Student: The target is the ferrous iron transporter FeoA-like domain-containing protein from bacteria: MFIYRHRHHHRDTETDKTSLADIDDGQSGTIVSIFGGRALTKRLADLGLKEGTQIKVIGKTLFSGPVQIEVCGSRLALGRGLASKIIMELK

The starting antibody Fv, numbered sequentially along each chain, heavy (HC) and light (LC), is: VH: QVQLVQSGAEVKKPGASVKVSCKASGYTSTDENVHWVRQAPGQGLEWMGRIEILFGFTKYAPRLQDRVTMTRDTSTSTVYMELSSLRSEDTAVYYCARHNYDTPDEYWGQGTTVTVSS VL: DVVMTQSPLSLPVTLGQPASISCKSSQSLLNFDGTNDLHWFQQRPGQSPRRLIYKASIRDSGVPDRFSGSGSGTDFTLKISRVEAEDVGVYYCMQIKQYPLTFGQGTRLEIK

Backbone model:
Amino acid sequence: MFIYRHRHHHRDTETDKTSLADIDDGQSGTIVSIFGGRALTKRLADLGLKEGTQIKVIGKTLFSGPVQIEVCGSRLALGRGLASKIIMELK
Amino acid sequence: QVQLVQSGAEVKKPGASVKVSCKASGYTSTDENVHWVRQAPGQGLEWMGRIEILFGFTKYAPRLQDRVTMTRDTSTSTVYMELSSLRSEDTAVYYCARHNYDTPDEYWGQGTTVTVSS
Amino acid sequence: DVVMTQSPLSLPVTLGQPASISCKSSQSLLNFDGTNDLHWFQQRPGQSPRRLIYKASIRDSGVPDRFSGSGSGTDFTLKISRVEAEDVGVYYCMQIKQYPLTFGQGTRLEIK
């Protein structure tokens, strides 16, 4: 049985994954990967940002400038370039 | 200095698709976004969407999201915008604009005229 | 969508005189860091747009100091202290606070 109407082929790129930089204000997600070598990954882990960490975006600028996040009840700001390398799965 | 060169003018019939390229020369980085903006004759500017260079994540204007696709080829420093199911209202000059996450620098392509006529 | 409303839409100006263009947004463009997510662009006849002012008040590199931007929240102004012949063109404000990004209708500046 072959049923084209049961599949939506246009969702191959719009899953629940995005970068932290692209999450809307007030939304939360979970880190699924970090792009950028061991030194970067260690620096982020020292800030409490590793795979499995839940993050809420508090505020951001869209083009450049920091992304303010909340993690474990604390707020911190990440540079946009760094936030763009943190891949998130939305809740 | 970064320079953006877009592909040449296109004439299309209604119902067709068009794919416009935007190639960066000079030093570029993957910490950049490319935006597409169009301008119908005698009209203002309309943002169509943008693509993030490193991972290819996109955001599209809701009005166009079912007809527009943006892609990139990092090996050639080229970004593409494809608009399908063309209508006469899609006649416009299409611009790409590139900016870096960490600096205020912004660069614009020269524009690509797309004419949709029967 | 954030609606951007410019006034006037047509602005004839005598050479050497000041010009002022208003841009109003339907929502506040003030960000958490105290900056405003509003850009100003100039488009000369037959050319690509060129950003003049970013974050409401900061001039881009190479933009003459006769151009200035001001305002906060929902009300913004672009001023040209002394209009020159090369300033002829259409001026747009654009908000970058939220997607979709939106422009004002444009203000056509002409020498009368």
């Amino acid at each position: 049985m072959f049923i084209y109407r049961h599949r939506h082929h246009h969702r191959d790129t719009e899953t629940d994954k995005t970068s932290l930089a692209d999450i809307d204000d007030g939304q939360s997600g979970t880190i699924v990967s970090i792009f950028g070598g061991r030194a970067l990954t260690k620096r982020l882990a020292d800030l409490g940002l590793k795979e499995g960490t839940q993050i809420k975006v508090i505020g951001k600028t869209l083009f450049s400038g920091p992304v303010q996040i909340e993690v474990c009840g604390s707020r911190l700001a990440l540079g946009r370039g760094l936030a763009s390398k943190i891949i998130m799965e939305l809740k | 200095q970064v320079q953006l060169v877009q592909s040449g003018a296109e004439v299309k019939k209604p119902g067709a698709s068009v794919k416009v390229s935007c190639k960066a020369s000079g030093y570029t980085s993957t910490d950049e976004n490319v935006h597409w903006v169009r301008q119908a004759p005698g009209q203002g500017l309309e943002w169509m969407g943008r693509i993030e260079i490193l991972f290819g994540f996109t955001k599209y204007a809701p009005r166009l999201q079912d007809r527009v696709t943006m892609t990139r080829d990092t090996s050639t420093s080229t970004v593409y915008m494809e608009l399908s199911s063309l209508r006469s209202e899609d006649t416009a000059v299409y611009y790409c604009a590139r900016h870096n996450y960490d600096t205020p620098d912004e660069y614009w392509g020269q524009g690509t005229t797309v004419t949709v006529s029967s | 969508d954030v609606v951007m409303t410019q006034s006037p839409l047509s602005l004839p100006v005598t050479l050497g005189q000041p010009a002022s263009i208003s841009c109003k947004s339907s929502q506040s463009l003030l960000n958490f860091d105290g900056t405003n997510d509003l850009h100003w662009f100039q488009q000369r006849p037959g050319q690509s747009p060129r950003r003049l002012i970013y974050k409401a008040s900061i001039r881009d590199s190479g933009v003459p100091d006769r151009f200035s931007g001001s305002g906060s929240g929902t009300d913004f102004t672009l001023k040209i202290s002394r209009v020159e012949a090369e300033d002829v063109g259409v001026y747009y404000c654009m908000q970058i606070k939220q997607y979709p990004l939106t422009f004002g209708q444009g203000t056509r500046l002409e020498i009368k």

Tutor: Every structure and effect on binding here is a model's prediction, plausible perhaps, but unmeasured.

Student: What does LC I96V do?

Tutor: It scores about level with the parent sequence, which stays as it is. Both isoleucine and the shorter valine rest against target Phe63 from CDR-L3, so the extra methyl group seems dispensable.

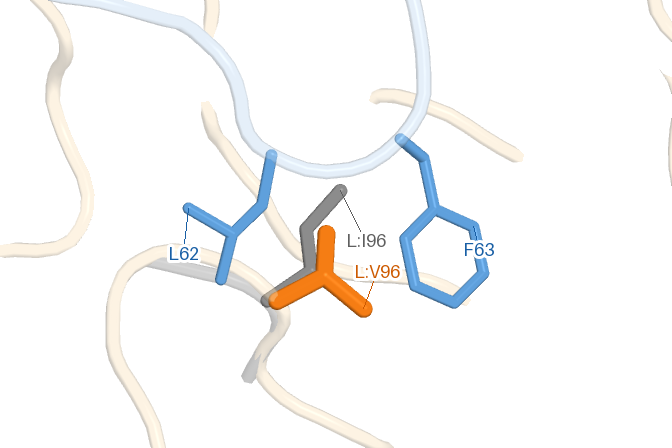
LC I96V beside target Leu62 and Phe63, with the old side chain gray, the new one orange and target residues blue. Dashes in these pictures mark polar contacts in a single prediction; only those that persist from model to model count as bonds in the text.

Student: And HC N100D, in CDR-H3?

Tutor: Predicted binding is weaker, so the edit is dropped. HC Asn100 only grazes target Ser64, and the variant cannot be placed reliably on the target, so the contacts don't explain the loss.

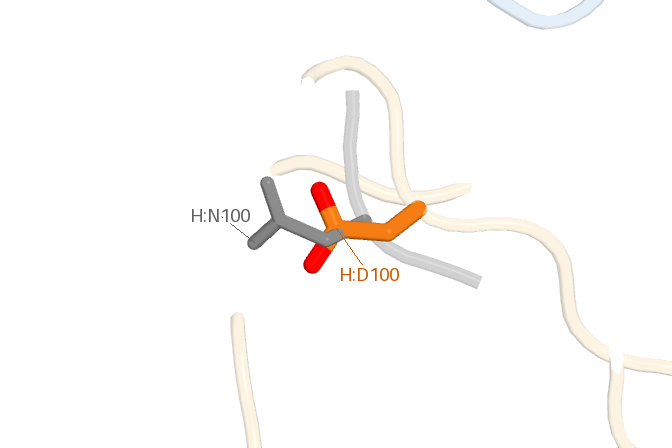
HC N100D, with no target residue near enough to draw.

Student: What about LC F32Q?

Tutor: Predicted affinity falls sharply. LC Phe32, in CDR-L1, lies against target Gly59, Lys60, Pro66 and Gln68, while the glutamine variant has no dependable binding geometry. A flexible polar chain probably cannot replace that broad, flat surface, so the ring stays.

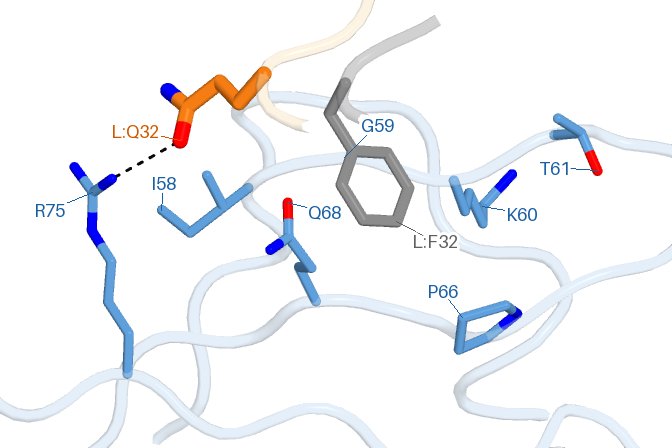
LC F32Q among target Gly59, Lys60, Pro66 and Gln68.

Student: How does HC L54Y fare, in CDR-H2?

Tutor: It scores above the parent sequence and takes its place. Leucine touches target Phe35, whereas tyrosine leans on target Lys85. The antibody also shifts: HC Asn33 gains a hydrogen bond to the target's Phe63 backbone, HC Phe55 reaches Lys85, and LC Asn31 stops packing against target Thr61. The benefit may owe as much to that resettling as to the ring.

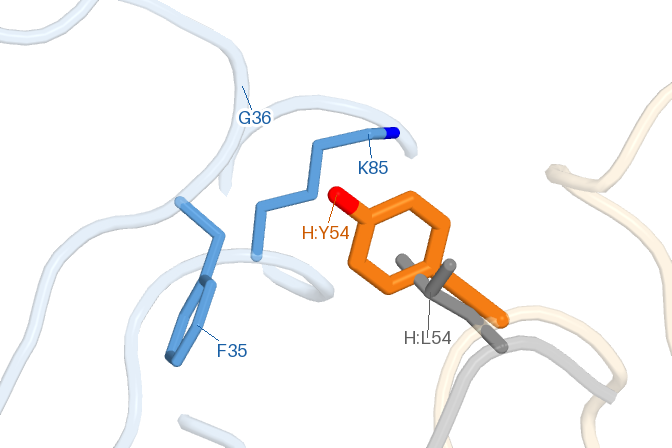
HC L54Y near target Phe35, Gly36 and Lys85.

Student: Suppose HC N33S, Y54L and F55P come together.

Tutor: They are predicted to destabilize the complex and are not kept. HC Ser33 loses the hydrogen bond to target Phe63. HC Leu54 and Pro55 both touch target Phe35, and the proline retains target Ile87, but neither reaches Lys85. HC Glu52 also ends up near the like-charged target Asp22. Any of these could contribute.

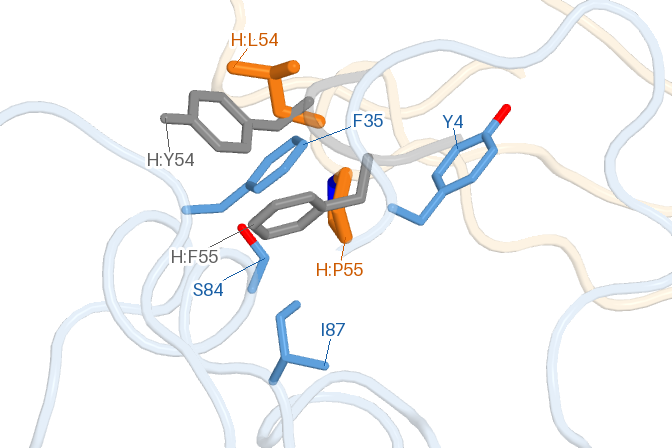
HC F55P and Y54L near target Phe35, Ser84 and Ile87, with the old binder laid onto the new pose.

Student: What happens with HC F55L and H99I plus LC L101F?

Tutor: That variant scores far below the parent sequence, and its placement is uncertain. In the parent sequence, HC Phe55 covers target Phe35, Lys85 and Ile87, while HC His99 and LC Leu101 both press on target Phe63. Reshaping the pocket around Phe63 from both chains may spoil its fit, though no edit can be singled out.

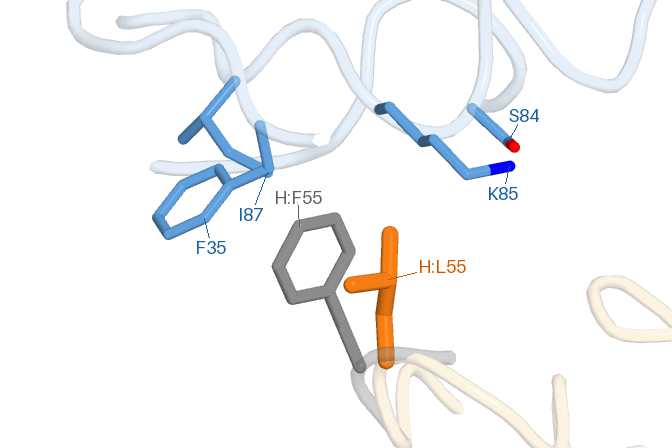
HC F55L by target Phe35, Lys85 and Ile87, with the variant laid onto the earlier pose.

Student: And HC D31H alone?

Tutor: Predicted binding is much weaker, so aspartate stays. From CDR-H1, HC Asp31 forms a salt bridge with target Lys85. Histidine lacks the negative charge and adds a bulky ring, but without a trustworthy model of the variant we cannot tell which matters.

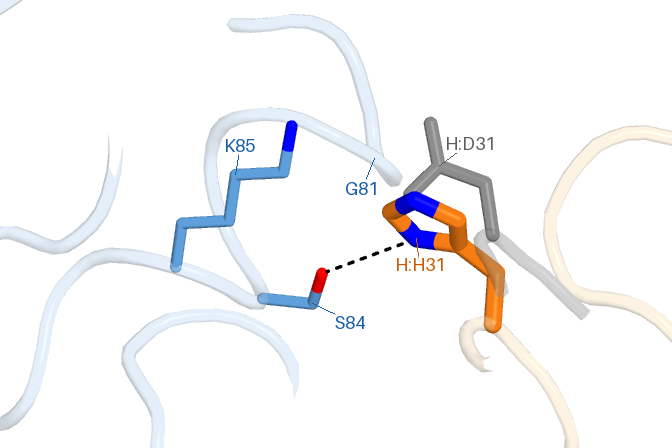
HC D31H next to target Gly81, Ser84 and Lys85.

Student: What does HC Y101H give?

Tutor: Predicted affinity falls, and the edit is set aside. HC Tyr101, in CDR-H3, lies along the target helix at Arg80, Gly81 and Ser84, and its backbone bonds to that of target Gly65. No convincing complex emerges with histidine, whose smaller, more polar ring may cover the helix less well.

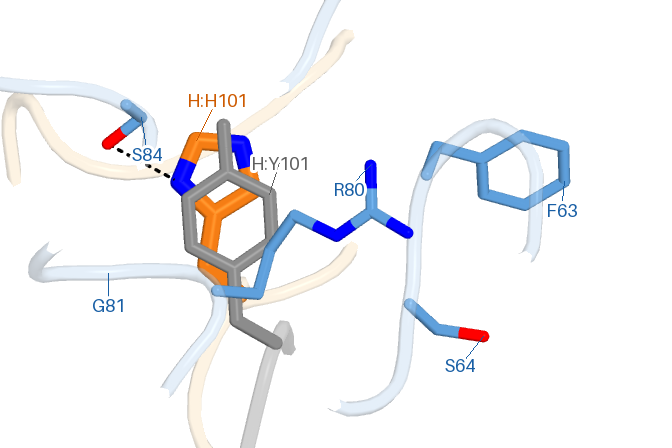
HC Y101H facing target Arg80, Gly81 and Ser84.

Student: How about HC N100S with LC F32T and Y99N?

Tutor: The combination is predicted to destabilize the complex greatly and is discarded. It removes the LC Phe32 ring from target Gly59, Lys60 and Gln68, and the LC Tyr99 ring from target Leu62, while HC Asn100 has little contact to lose. The new contacts are uncertain, but lost aromatic packing would fit the LC F32Q result.

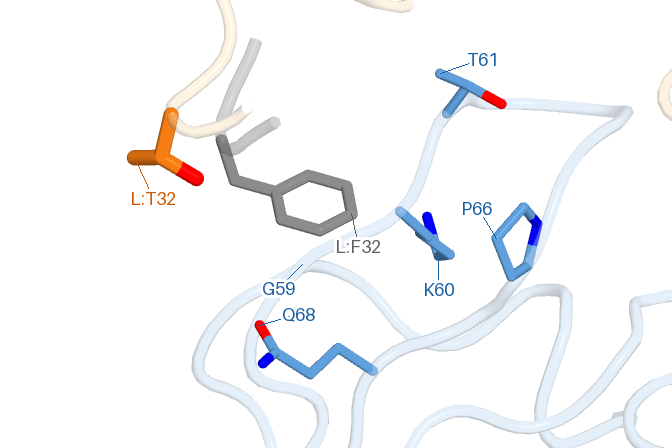
LC F32T near target Gly59, Lys60 and Gln68, with the variant laid onto the earlier pose.

Student: What comes of LC D33Y, in CDR-L1?

Tutor: Predicted affinity rises, and this becomes the parent sequence. The aspartate has no lasting contact, but tyrosine settles against target Lys60, Thr61 and Pro66 and hydrogen-bonds to the Pro66 backbone. A ring tipped with a hydroxyl seems to suit this loop's mix of nonpolar surface and exposed backbone. Nearby, LC Asn31 regains target Thr61, and LC Phe32 trades target Lys60 for Ile58.

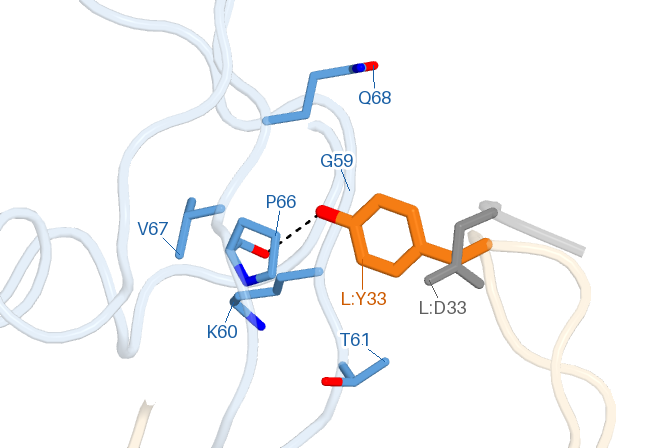
LC D33Y alongside target Lys60, Thr61 and Pro66.

Student: And HC F55L paired with HC P104D?

Tutor: The pair is predicted to stabilize the complex, and both carry forward. HC Leu55 keeps target Phe35, Lys85 and Ile87, so a ring appears unnecessary there. HC Asp104 just brushes target Ser64, where proline has no steady contact. HC Tyr101 gains a hydrogen bond to target Ser84 and LC Tyr99 reaches target Phe63, while the bonds to the target's Phe63 and Gly65 backbone go. Neither edit can take sole credit.

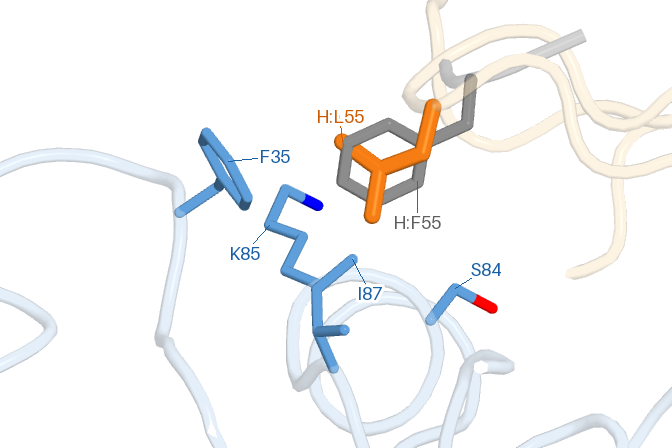
HC F55L amid target Phe35, Ser84, Lys85 and Ile87.

Student: What about HC Y54S, T58N and Y101K?

Tutor: Predicted binding is far weaker, so none is kept. HC Ser54 gives up tyrosine's packing on target Phe35 and Lys85 and its hydrogen bond to the Gly36 backbone. HC Lys101 still bonds to target Ser84 but leaves Arg80 and Gly81, and its positive charge may sit poorly by that basic helix. HC position 58 has no steady contact either way.

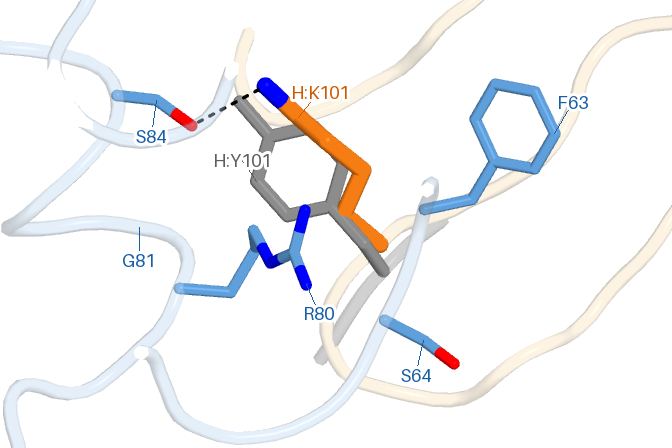
HC Y101K opposite target Arg80, Gly81 and Ser84.

Student: Take HC D31S and Y54L with LC I96T.

Tutor: Predicted affinity is essentially unchanged, and the parent sequence stands. HC Ser31 loses the salt bridge, HC Leu54 keeps target Phe35 and Lys85 without the Gly36 bond, and LC Thr96 still meets target Phe63. New contacts may compensate, including HC Lys59 on target Asp22 and a hydrogen bond from HC Asp104 to target Ser64. So HC D31H probably suffers from more than a missing salt bridge.

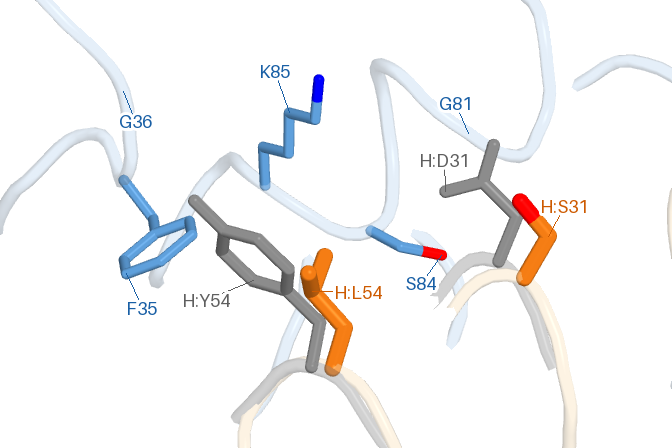
HC Y54L and D31S around target Phe35, Gly36 and Lys85.

Student: How does HC L55H do with LC N31S and Y33V?

Tutor: It scores far below the parent sequence and is dropped. LC Val33 holds only target Pro66, without tyrosine's hydrogen bond, and LC Ser31 hardly reaches target Thr61. HC His55 keeps target Phe35 and Ile87 and bonds to the Ser84 backbone, but loses Lys85. Thinner coverage of the loop and a polar ring on a hydrophobic patch are both plausible causes.

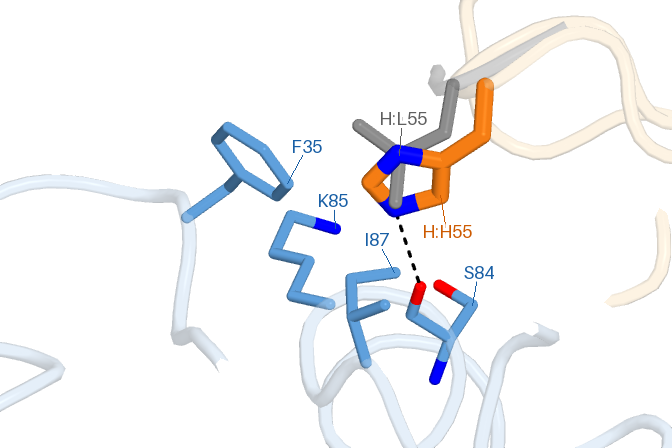
HC L55H beside target Phe35, Ser84 and Ile87.

Student: And HC Y54R with HC L55V?

Tutor: Predicted affinity falls, leaving the parent sequence in place. HC Arg54 still lies against target Phe35 and Lys85, but brings a positive charge close to that lysine. The shorter HC Val55 loses Lys85, and the HC Asp31 salt bridge goes too. Repulsion and reduced packing may both play a part.

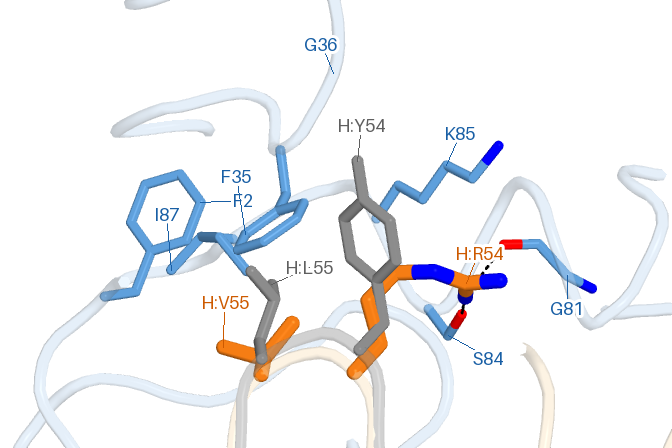
HC Y54R and L55V near target Phe35, Lys85 and Ile87.

Student: What do HC Y54L and D102L do with LC N31D?

Tutor: Predicted binding is stronger, and all three enter the parent sequence. HC Leu102 rests on target Arg80, presumably along its nonpolar stem, whereas aspartate only skims target Gly81. LC Asp31 adds a hydrogen bond to target Thr61, and LC Lys55 gains one to target Ser64. HC Leu54 keeps target Phe35 and Lys85. Together these seem to outweigh the lost HC Asp31 salt bridge and hydrogen bonds to target Gly36 and Ser84.

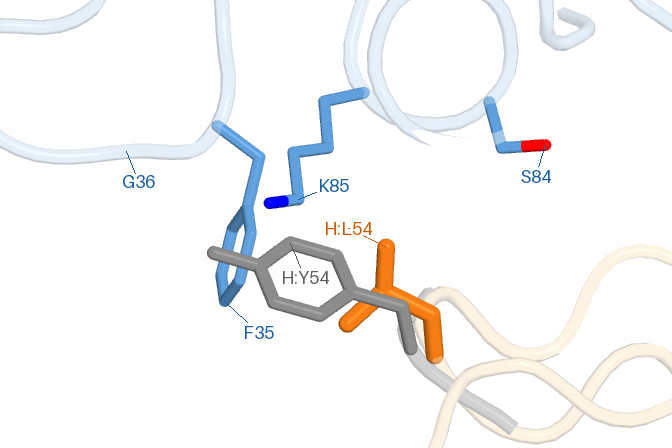
HC Y54L by target Phe35, Gly36 and Lys85.

Student: What about HC D104Q?

Tutor: It is predicted to destabilize the complex, so aspartate stays. Glutamine replaces a glancing contact with target Ser64 by a hydrogen bond to the Phe63 backbone. However, among other rearrangements, LC Asp31 loses its bond to target Thr61 and LC Tyr99 comes off Phe63. The local gain may cost more elsewhere.

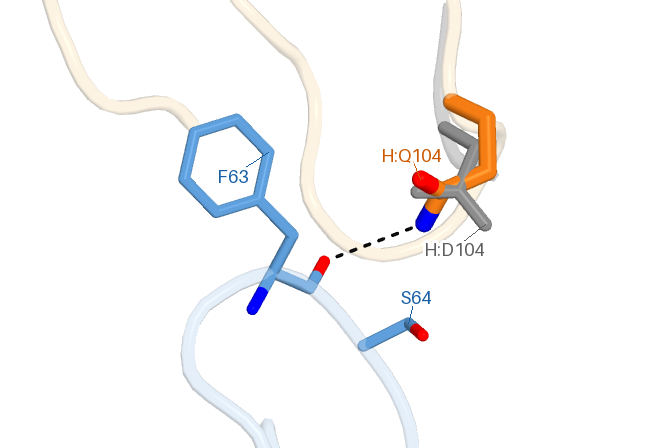
HC D104Q next to target Phe63 and Ser64.

Student: Which variant comes out best overall?

Tutor: The one carrying HC F55L, D102L and P104D with LC N31D and D33Y, and with HC position 54 back at leucine. It scores far above the start, and its interface is modelled with confidence: VH: QVQLVQSGAEVKKPGASVKVSCKASGYTSTDENVHWVRQAPGQGLEWMGRIEILLGFTKYAPRLQDRVTMTRDTSTSTVYMELSSLRSEDTAVYYCARHNYLTDDEYWGQGTTVTVSS VL: DVVMTQSPLSLPVTLGQPASISCKSSQSLLDFYGTNDLHWFQQRPGQSPRRLIYKASIRDSGVPDRFSGSGSGTDFTLKISRVEAEDVGVYYCMQIKQYPLTFGQGTRLEIK

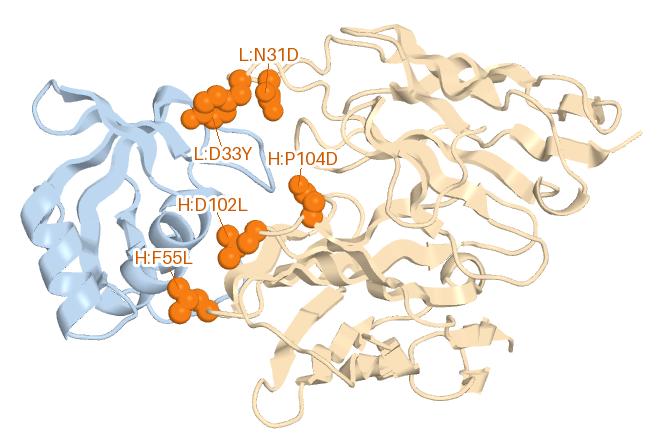
The whole final complex, with the target pale blue, the binder pale orange and side chains that differ from the start as orange spheres.

Student: So what does this target want from a binder?

Tutor: The predictions favor a close grip on the target loop from Lys60 to Pro66. Its Phe63 sits among HC His35 and His99 and LC Ile96, Tyr99 and Leu101, with some room for a smaller residue at LC 96. Aromatic rings suit LC 32 and 33, and aspartate at LC 31 can bond to target Thr61.

On the target helix, they favor HC Tyr101, with HC Leu102 joining it against Arg80. Around target Phe35, Lys85 and Ile87, they favor sizeable hydrophobic side chains: leucine or tyrosine at HC 54, and leucine or phenylalanine at HC 55. HC Arg50 pairs with target Asp22 and HC Phe57 covers target Lys17 to Ser19, though no variant tests either.

The predictions argue against giving up the rings at LC 32 and HC 101, and against histidine at HC 31, aspartate at HC 100 and glutamine at HC 104. Less firmly, since those edits come in groups, they also disfavor shrinking LC Tyr33, remodelling the Phe63 pocket and placing positive charge near target Arg80 or Lys85.